Q: The target is a methyltransferase type 11 domain-containing protein from Pseudomonadota: MRLNIGAGSTRREGFLSVDVRADAKPDIVSDAWGLETIDDASVDEIYTRHMLEHLDPNDARRTLARWFQALRSGGALNIVVPDLEFHCRQLLGSSFSTFADQQAHAFAGFFGWRDESRGGNREDAHRWGYTERTMTALLSEFGYWQIARQLSGIDCEPWHLNMTAIKP

The starting design is an 81-residue minibinder: GKVTKEQMLKIISERKERVRQQLKDIDAEEAKEKANGGKYDPEFIEKARQNAKANLQYLEDAEKGLEKGDITVEQFMNYRD

A model of the two together, with the target as the first chain:
């Protein structure tokens, strides 16, 4: 069983979609930390993209604890969030994306987009932010192992923090 | 706003030049720290250099994709977070 959590309307081949919004028609309607229909140690892989930063730190911690329980021994976790270190450098003028408005892109990394054409509104506000160091420390606290940043492939633009980890 | 392909290529070119200058500035800062006997963190300096090199490579790839028509200006302007 492989879960795409916070999928919205997106679908990932070989994954069951999980979303709190029933109107997104996910395979499983659940918040990220609930997963009430999922047995402990039954999940092979969890993937999430642009969801964890929308949770306040307490809910993010509940989520990571629940995912650790749901993952089998040797199960994989893949988290993609904005890289706040990149966005800090972007505001200081020392790193660039291809977005025309660098300041707007950096603020979107911190706070979320407020333009619906980019998928943003008040409900899509970011409630927390991550760097490679802080994500590594957080994952390590819950007992995840082999924590690494992915540097090539999908979701590896310089402003994306793409992290992988293993449940022992 | 409406940004033409030519305007976007110019923007990317200017950003590449800014990153090239940053690589020079990183080297100059490293030399200055060594010369002054100051504390410097070689891991931090090397991380900064790697970040700048990765950013330059990304801008190079984006420029080539835009020139060849593999990517559109609208895709750059609306690239998701």

A: All the structures and outcomes discussed here are computed predictions, plausible but untested by experiment.

Q: The first step makes p.Asn55Ile and p.Tyr58Phe in the binder's second helix. Asn55 lies against target Ser95 and Phe96 and hydrogen-bonds to the Phe96 backbone, while Tyr58 rests on target Thr98, Glu157, Pro158 and Trp159. With the starting design as the reference, does binding improve?

A: No, predicted binding declines, and the variant has no reliable placement on the target. Isoleucine cannot make asparagine's side-chain hydrogen bond, and phenylalanine lacks tyrosine's hydroxyl, so either loss could matter.

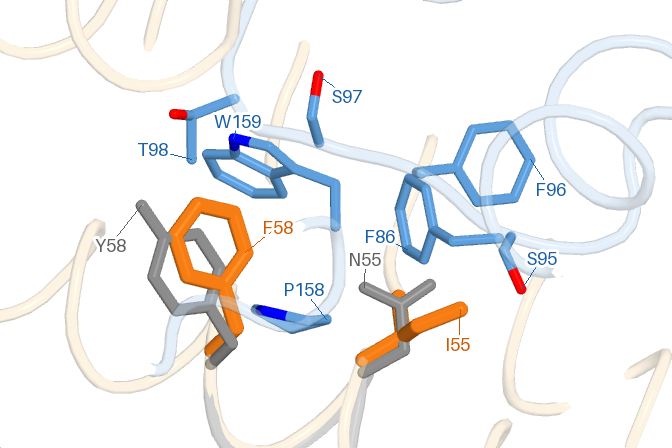
Binder p.Asn55Ile and p.Tyr58Phe are overlaid on the reference pose, with old side chains gray, new ones orange and target residues, including Phe96, Thr98 and Trp159, blue. Only one of the repeated predictions is pictured each time, with dashes for its possible hydrogen bonds; a bond that most other predictions lack is treated as absent in the text.

Q: Next come p.Tyr58Ile, p.Met77Gln and p.Asp81His. Tyr58 leans on the target's Trp159 loop, Met77 in helix three grazes target Phe99, and the terminal Asp81 brushes target His50. How is the bound state affected?

A: It is predicted to be destabilised, with the new contacts uncertain. A branched isoleucine may cover target Pro158 and Trp159 less well than a flat ring, though that substitution is not tested alone.

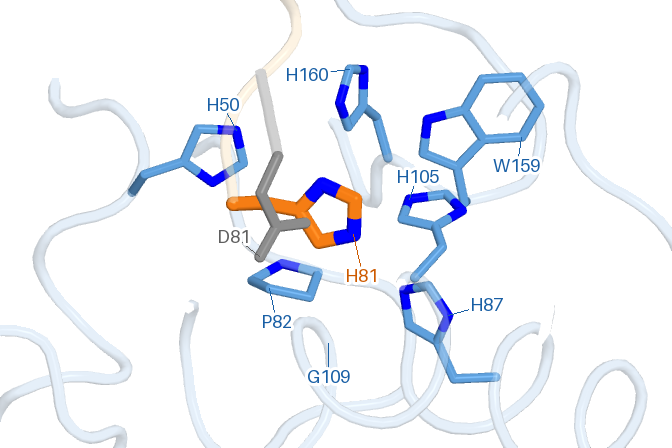
Binder p.Asp81His is shown with target His50, Pro82 and Gly109.

Q: Take p.Met8Tyr, p.Leu59Ser and p.Tyr79Ser, one in each helix. Met8 contacts target Thr98, Leu59 skims the same loop, and Tyr79 sits against target Phe99. Do they weaken or strengthen the association?

A: They weaken it in the model, and no dependable pose emerges. The serines give up hydrophobic surface, and tyrosine might crowd the space beside target Thr98.

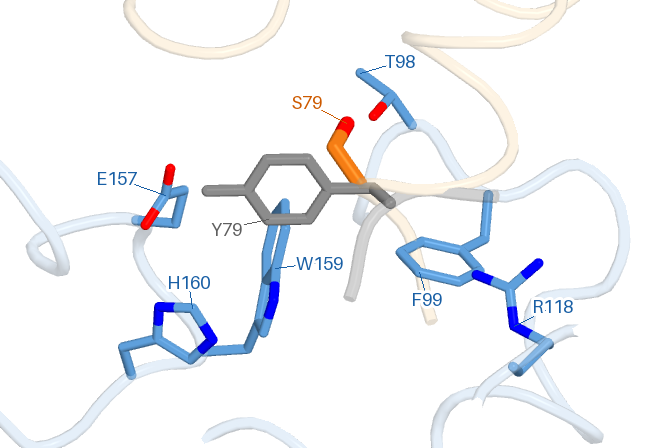
Binder p.Tyr79Ser is overlaid on the reference pose near target Phe99, Glu157 and Trp159.

Q: What about p.Asn55Gln with p.Tyr58Phe? These replace the binder's amide on the backbone of target Phe96 and its tyrosine beside target Trp159. Is binding better than the reference's?

A: No, it is expected to decline, and the binder's position is unresolved. Glutamine keeps the amide but may overshoot the backbone with its extra carbon. Phenylalanine at binder position 58 also appears in the first step, so the missing hydroxyl is an equally good suspect.

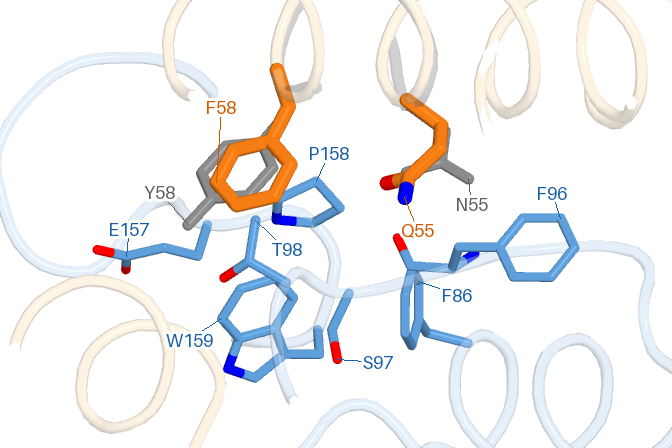
Binder p.Asn55Gln and p.Tyr58Phe are laid onto the reference pose beside target Phe96, Thr98 and Glu157.

Q: Then come p.Asn78Thr and p.Asp81Gln near the binder's C terminus. Asn78 has no lasting target contact, and Asp81 only brushes residues such as target His50 and Trp113. What is the impact on the bound state?

A: The modelled bound state is destabilised, without a trustworthy pose. Such faint original contacts do not explain the result.

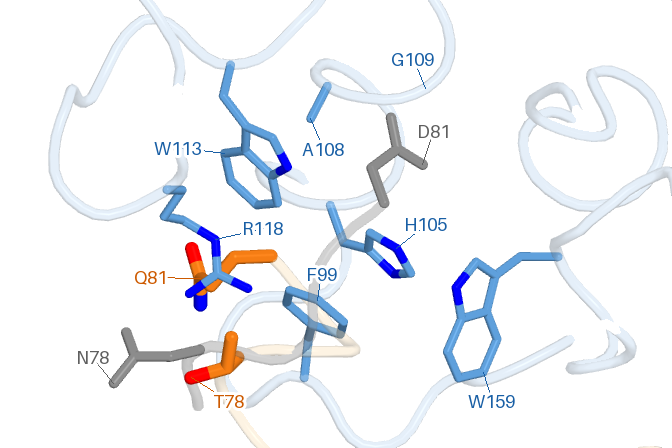
Binder p.Asn78Thr and p.Asp81Gln are overlaid on the reference pose with target Phe99, Trp113 and Arg118.

Q: In the first helix, consider p.Arg18Lys and p.Lys32Asp. Arg18 lies against target Phe96, while Lys32 makes no regular contact. Is the association weaker or stronger?

A: It is predicted to be stronger, and both substitutions enter the reference. Binder Lys18 still lies on target Phe96, whose ring can suit the hydrocarbon stem of either lysine or arginine. Binder Asp32 finds no steady partner, so the contacts leave the gain unexplained.

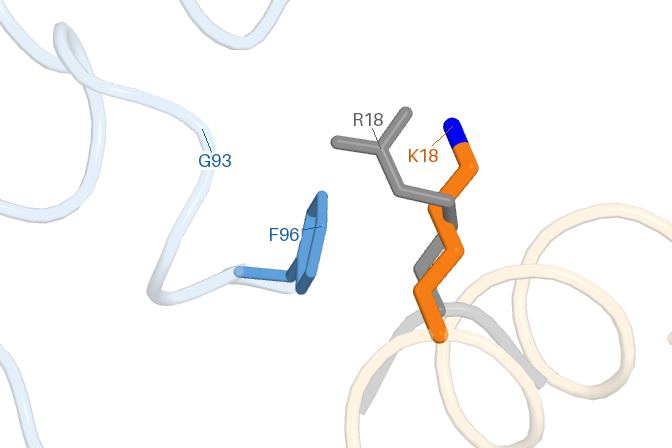
Binder p.Arg18Lys is shown beside target Gly93 and Phe96.

Q: Now p.Arg15Asn, p.Lys18Arg and p.Asn51Glu. Arg15, in helix one, touches target Phe96 and Gln102 and hydrogen-bonds to the backbone of target Ser97, Phe99 and Ala100. Lys18 meets target Phe96, and Asn51, in helix two, meets target Arg89. Does binding improve on the new reference?

A: No, predicted binding falls sharply, with no clear docking position. Asparagine is probably too short to reproduce arginine's hydrogen bonds along the loop. However, the reversal at binder position 18 or the new charge at 51 could also contribute.

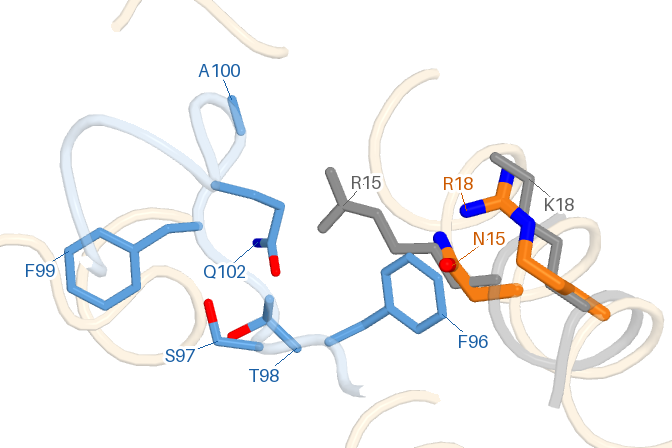
Binder p.Arg15Asn and p.Lys18Arg are overlaid on the reference pose beside target Phe96, Ser97 and Gln102.

Q: With p.Arg15Glu and p.Arg80Gln, the binder exchanges the arginine on the target's Phe96 loop and another, in helix three, that bonds to the backbone of target Gly119. How does the bound state respond?

A: It is greatly destabilised in the prediction, and its geometry is uncertain. Backbone carbonyls need hydrogen-bond donors, which a charged glutamate side chain cannot supply. That may hurt, as may losing binder Arg80.

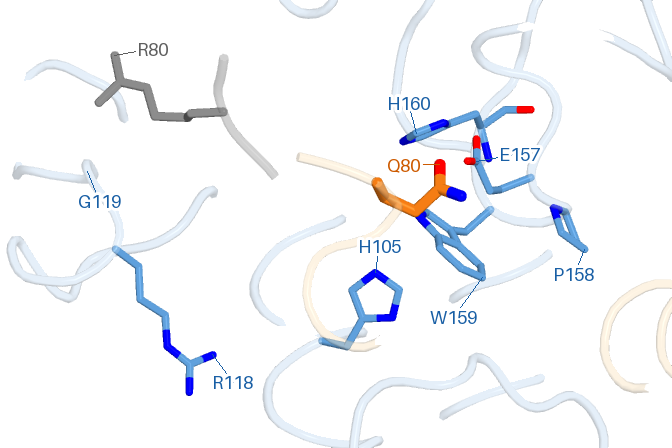
Binder p.Arg80Gln is laid onto the reference pose near target Arg118, Gly119 and Trp159.

Q: Another step combines p.Arg15Leu, p.Asn55Gln and p.Ala62Lys. Arg15 and Asn55 both bond to the backbone of the target's Phe96 loop, and Ala62, in helix two, just reaches target Thr98. Does the association weaken or strengthen?

A: The computed association weakens greatly, and new contacts cannot be assigned. Leucine has no side-chain donor, glutamine changes the amide's reach, and lysine adds bulk and charge, so any of them could disturb the fit.

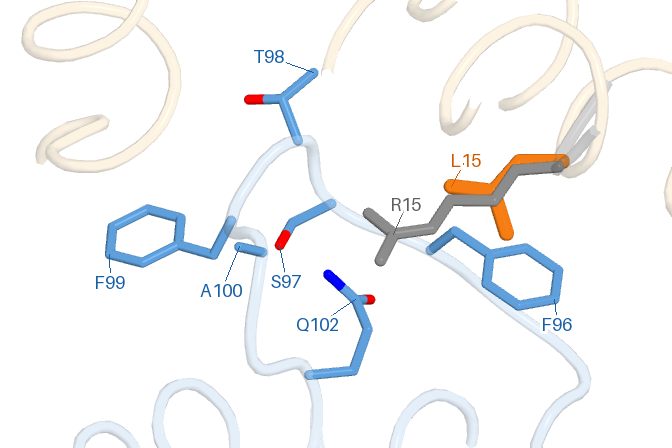
Binder p.Arg15Leu is overlaid on the reference pose along target Phe96 to Ala100.

Q: Next are p.Arg15Met, p.Gln22Leu and p.Tyr58Phe. Arg15 holds the target's Phe96 loop, and Gln22, further along helix one, bonds to the backbone of target Ser94. In this reference, Tyr58 also hydrogen-bonds to target Thr98. Is binding improved?

A: No, it is predicted to be far poorer, with no settled pose. Each substitution removes a hydrogen-bonding group, suggesting that hydrophobic contact alone does not make up for them.

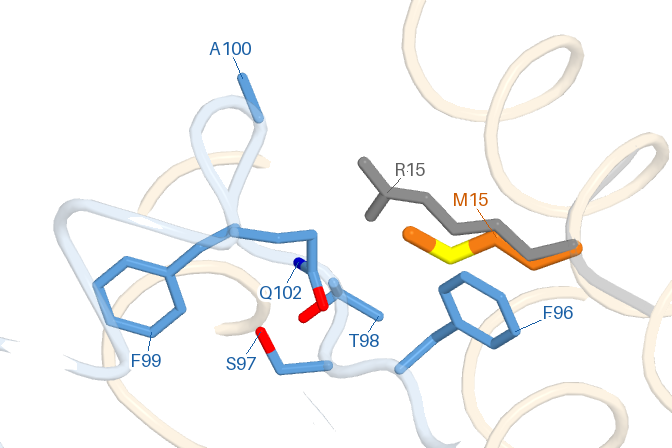
Binder p.Arg15Met is laid onto the reference pose near target Phe96, Ser97 and Thr98.

Q: Suppose p.Arg15Met comes with only p.Val3Thr. Arg15 has its backbone bonds to the target loop, whereas Val3, near the binder's N terminus, scarcely reaches target Ala100. What happens to the bound state?

A: It is strongly destabilised in the model, again without a reliable pose. Since binder Val3 is peripheral, losing the arginine is the likelier cause.

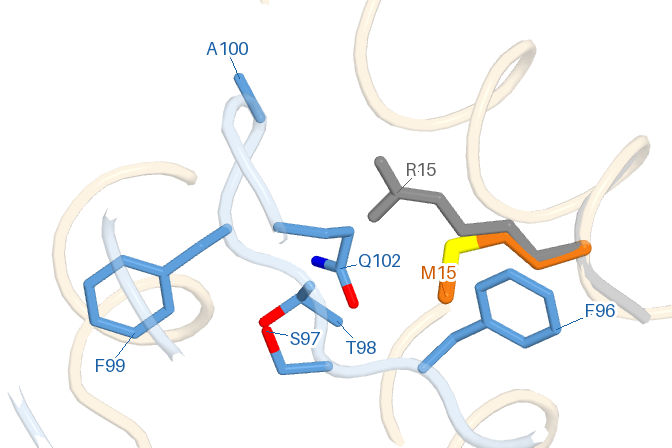
Binder p.Arg15Met is overlaid on the reference pose beside target Phe99, Ala100 and Gln102.

Q: And p.Arg15Phe with p.Asn51Leu? Besides its backbone bonds, Arg15 rests on target Phe96 and Gln102, while Asn51 touches target Arg89. Do these loosen or tighten the association?

A: They are expected to loosen it considerably, and the placement is unclear. A new ring could in principle pair with target Phe96, but it offers the backbone no hydrogen bond. Leucine may also be a poorer neighbour for target Arg89.

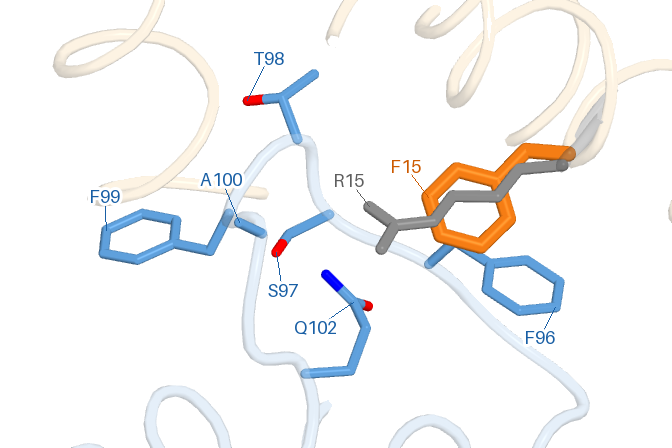
Binder p.Arg15Phe is laid onto the reference pose beside target Phe96 and Gln102.

Q: Then come p.Arg15Asn, p.Ala62Val and p.Phe76Tyr. Arg15 bonds along the target's Phe96 loop, Ala62 grazes target Thr98, and Phe76, in helix three, sits against that same threonine. Does binding improve over the reference?

A: Yes, predicted binding improves greatly, and all three substitutions join the reference. Binder Asn15 touches target Phe96 and bonds to the backbone of target Ser97. Binder Tyr76 keeps the contact with target Thr98 and adds a hydrogen bond to it, while binder Val62 has no steady partner.

The pose also shifts. Binder Ile11 reaches target Ala100, and binder Tyr79 meets target Ile154 and bonds to the backbone of target Gly153, although binder Tyr58 no longer rests on target Thr98. The new hydroxyl and the shorter residue at 15 may together permit this seating. Since p.Arg15Asn also appears in a much poorer variant, its value probably depends on its companions.

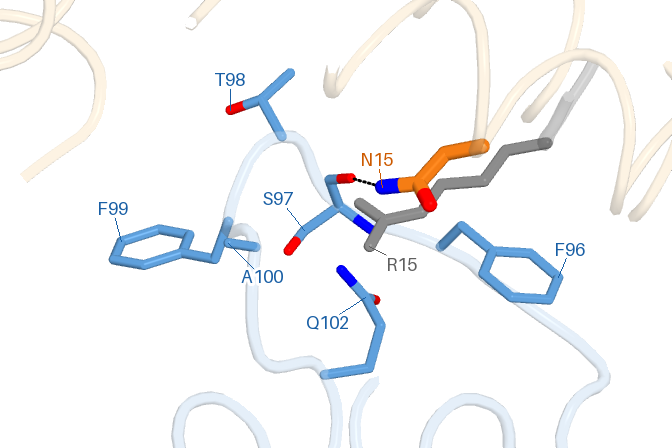
Binder p.Arg15Asn is shown with target Phe96, Ser97 and Thr98.

Q: Consider p.Tyr79Phe and p.Arg80Gln. Tyr79 now bonds to target Gly153 and touches target Ile154 and Glu157. Arg80 now bonds to the backbone and side chain of target Thr98 and lies against target Phe99 and Trp159. How would you describe the effect on the bound state?

A: It is predicted to be severely destabilised. Binder Phe79 keeps no steady contact, and Gln80 only skims target Arg49, His50 and Arg118. Binder Tyr76 also leaves target Thr98, and the backbone of binder Asp81 loses its bond to target Arg49. The hydroxyl, the arginine or both probably anchor helix three.

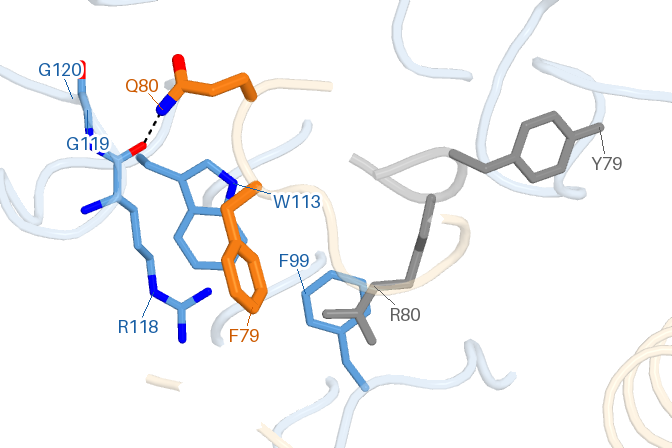
Binder p.Tyr79Phe and p.Arg80Gln appear with target Phe99, Trp113 and Arg118, with the reference binder laid onto the new pose.

Q: What of p.Asn55Met and p.Arg80Asn? Asn55 touches target Phe96 and bonds to its backbone, while Arg80 spans target Thr98, Phe99 and Trp159. Is the association weakened or strengthened?

A: It is much weakened in the model, with no convincing pose. Methionine lacks the amide, and asparagine is probably too short to bridge the two target loops as arginine does.

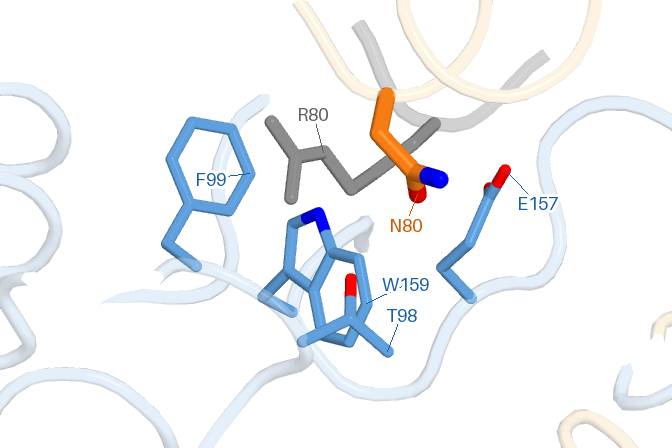
Binder p.Arg80Asn is shown with target Thr98, Phe99 and Trp159.

Q: Next, p.Gln22Trp and p.Tyr79Lys replace side chains that bond to the target backbone at Ser94 and Gly153, respectively. Is binding better than in the reference?

A: No, computed binding declines steeply, and the binder adopts a different pose. Its Trp22 lies against target Ala22 and Asp23, while its Lys79 has no lasting contact. Losing backbone bonds on separate loops may release the earlier arrangement.

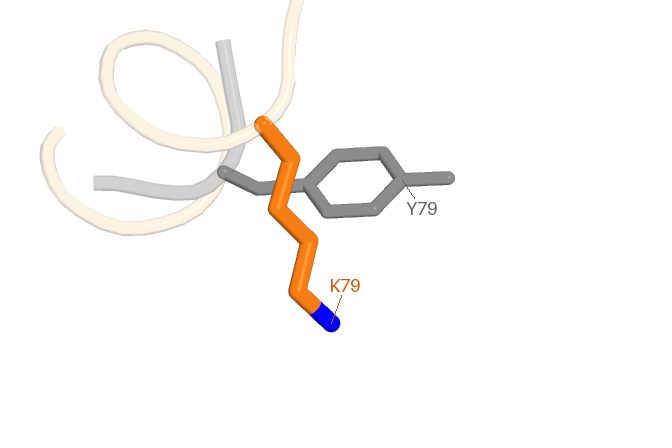
Binder p.Tyr79Lys is shown with the reference binder laid onto the new pose.

Q: Take p.Ile11Gln, p.Ile12Met and p.Tyr76Arg. In helix one, Ile11 touches target Ala100 and Ile12 touches target Thr98, the residue to which Tyr76 bonds. How does the bound state fare?

A: It is predicted to be destabilised. Binder Gln11 meets target Phe99 and Ala100, and Met12 stays on target Thr98, but Arg76 merely brushes target Phe99. The pose shifts, bringing binder Tyr58, Val62 and Val73 against target Thr98. Meanwhile, binder Asn15 slips off target Phe96, and binder Tyr79 leaves target Gly153 and Ile154. The added packing apparently fails to repay the lost hydrogen bonds.

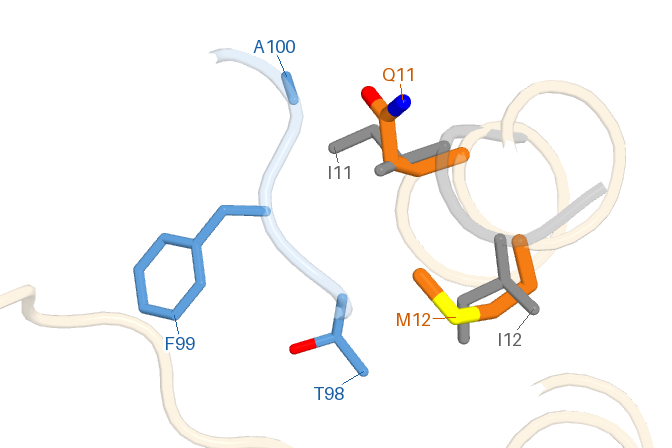
Binder p.Ile11Gln and p.Ile12Met are shown beside target Thr98, Phe99 and Ala100.

Q: Now p.Asn15Phe, p.Gln22Leu and p.Tyr79Asn. The old side chains bond to the target backbone at Ser97, Ser94 and Gly153, respectively. Does this weaken or strengthen the association?

A: It greatly weakens the predicted association. Binder Phe15 rests on target Phe96 and Gln102, and Leu22 on target Ser94, but neither hydrogen-bonds. Binder Asn79 only grazes target Arg49, Glu157 and His160. Packing is also lost between binder Ile12 and target Thr98, and between binder Asn55 and target Phe96. Simply touching these loops seems insufficient.

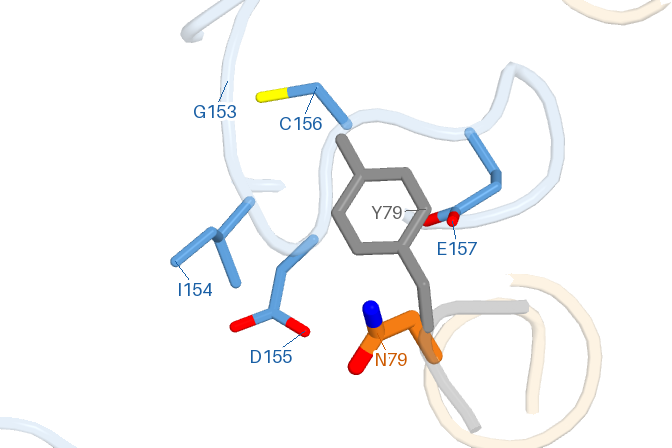
Binder p.Tyr79Asn is shown with target Gly153, Ile154 and Glu157.

Q: Which design is best overall?

A: It is the reference from step thirteen, carrying p.Arg15Asn, p.Arg18Lys, p.Lys32Asp, p.Ala62Val and p.Phe76Tyr. It is predicted to bind far better than the start, with a confidently modelled interface.

Its sequence is: GKVTKEQMLKIISENKEKVRQQLKDIDAEEADEKANGGKYDPEFIEKARQNAKANLQYLEDVEKGLEKGDITVEQYMNYRD

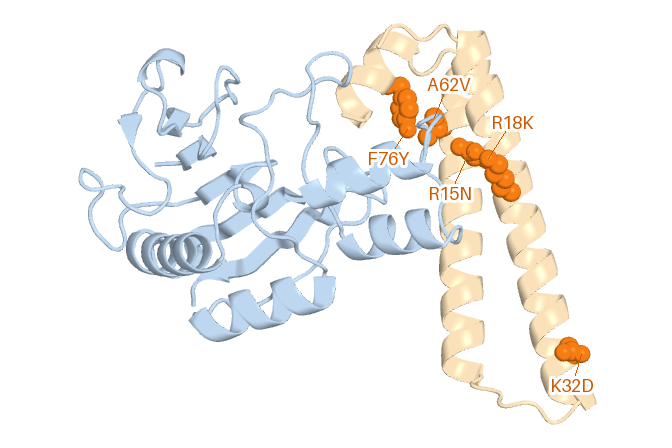
The whole final complex shows the target in pale blue and the binder in pale orange, with side chains that differ from the start as orange spheres.

Q: What does this target want from a binder?

A: The predictions favour hydrogen bonds to two target loops, Ser94 to Ala100 and Gly153 to Trp159, with packing around them. On the first, the binder amides Asn15, Gln22 and Asn55 engage the backbone, and binder Tyr76 offers target Thr98 a ring and a hydroxyl. Binder Lys18 and Val19 cover target Phe96, while binder Ile11 and Ile12 supply hydrophobic surface for target Ala100 and Thr98.

On the second loop, they favour tyrosines at binder positions 58 and 79, which pack while bonding to target Glu157 and Gly153. The long binder Arg80 links both loops. Elsewhere, binder Lys47 forms a salt bridge with target Glu85, and binder Asn51 meets target Arg89.

They disfavour trading the amides for hydrophobic side chains, stripping the tyrosines of their rings or hydroxyls, and shortening binder Arg80. Because every step changes several residues, these preferences are inferred from combinations, and position 15 suggests that the favoured side chain can depend on how the whole binder sits.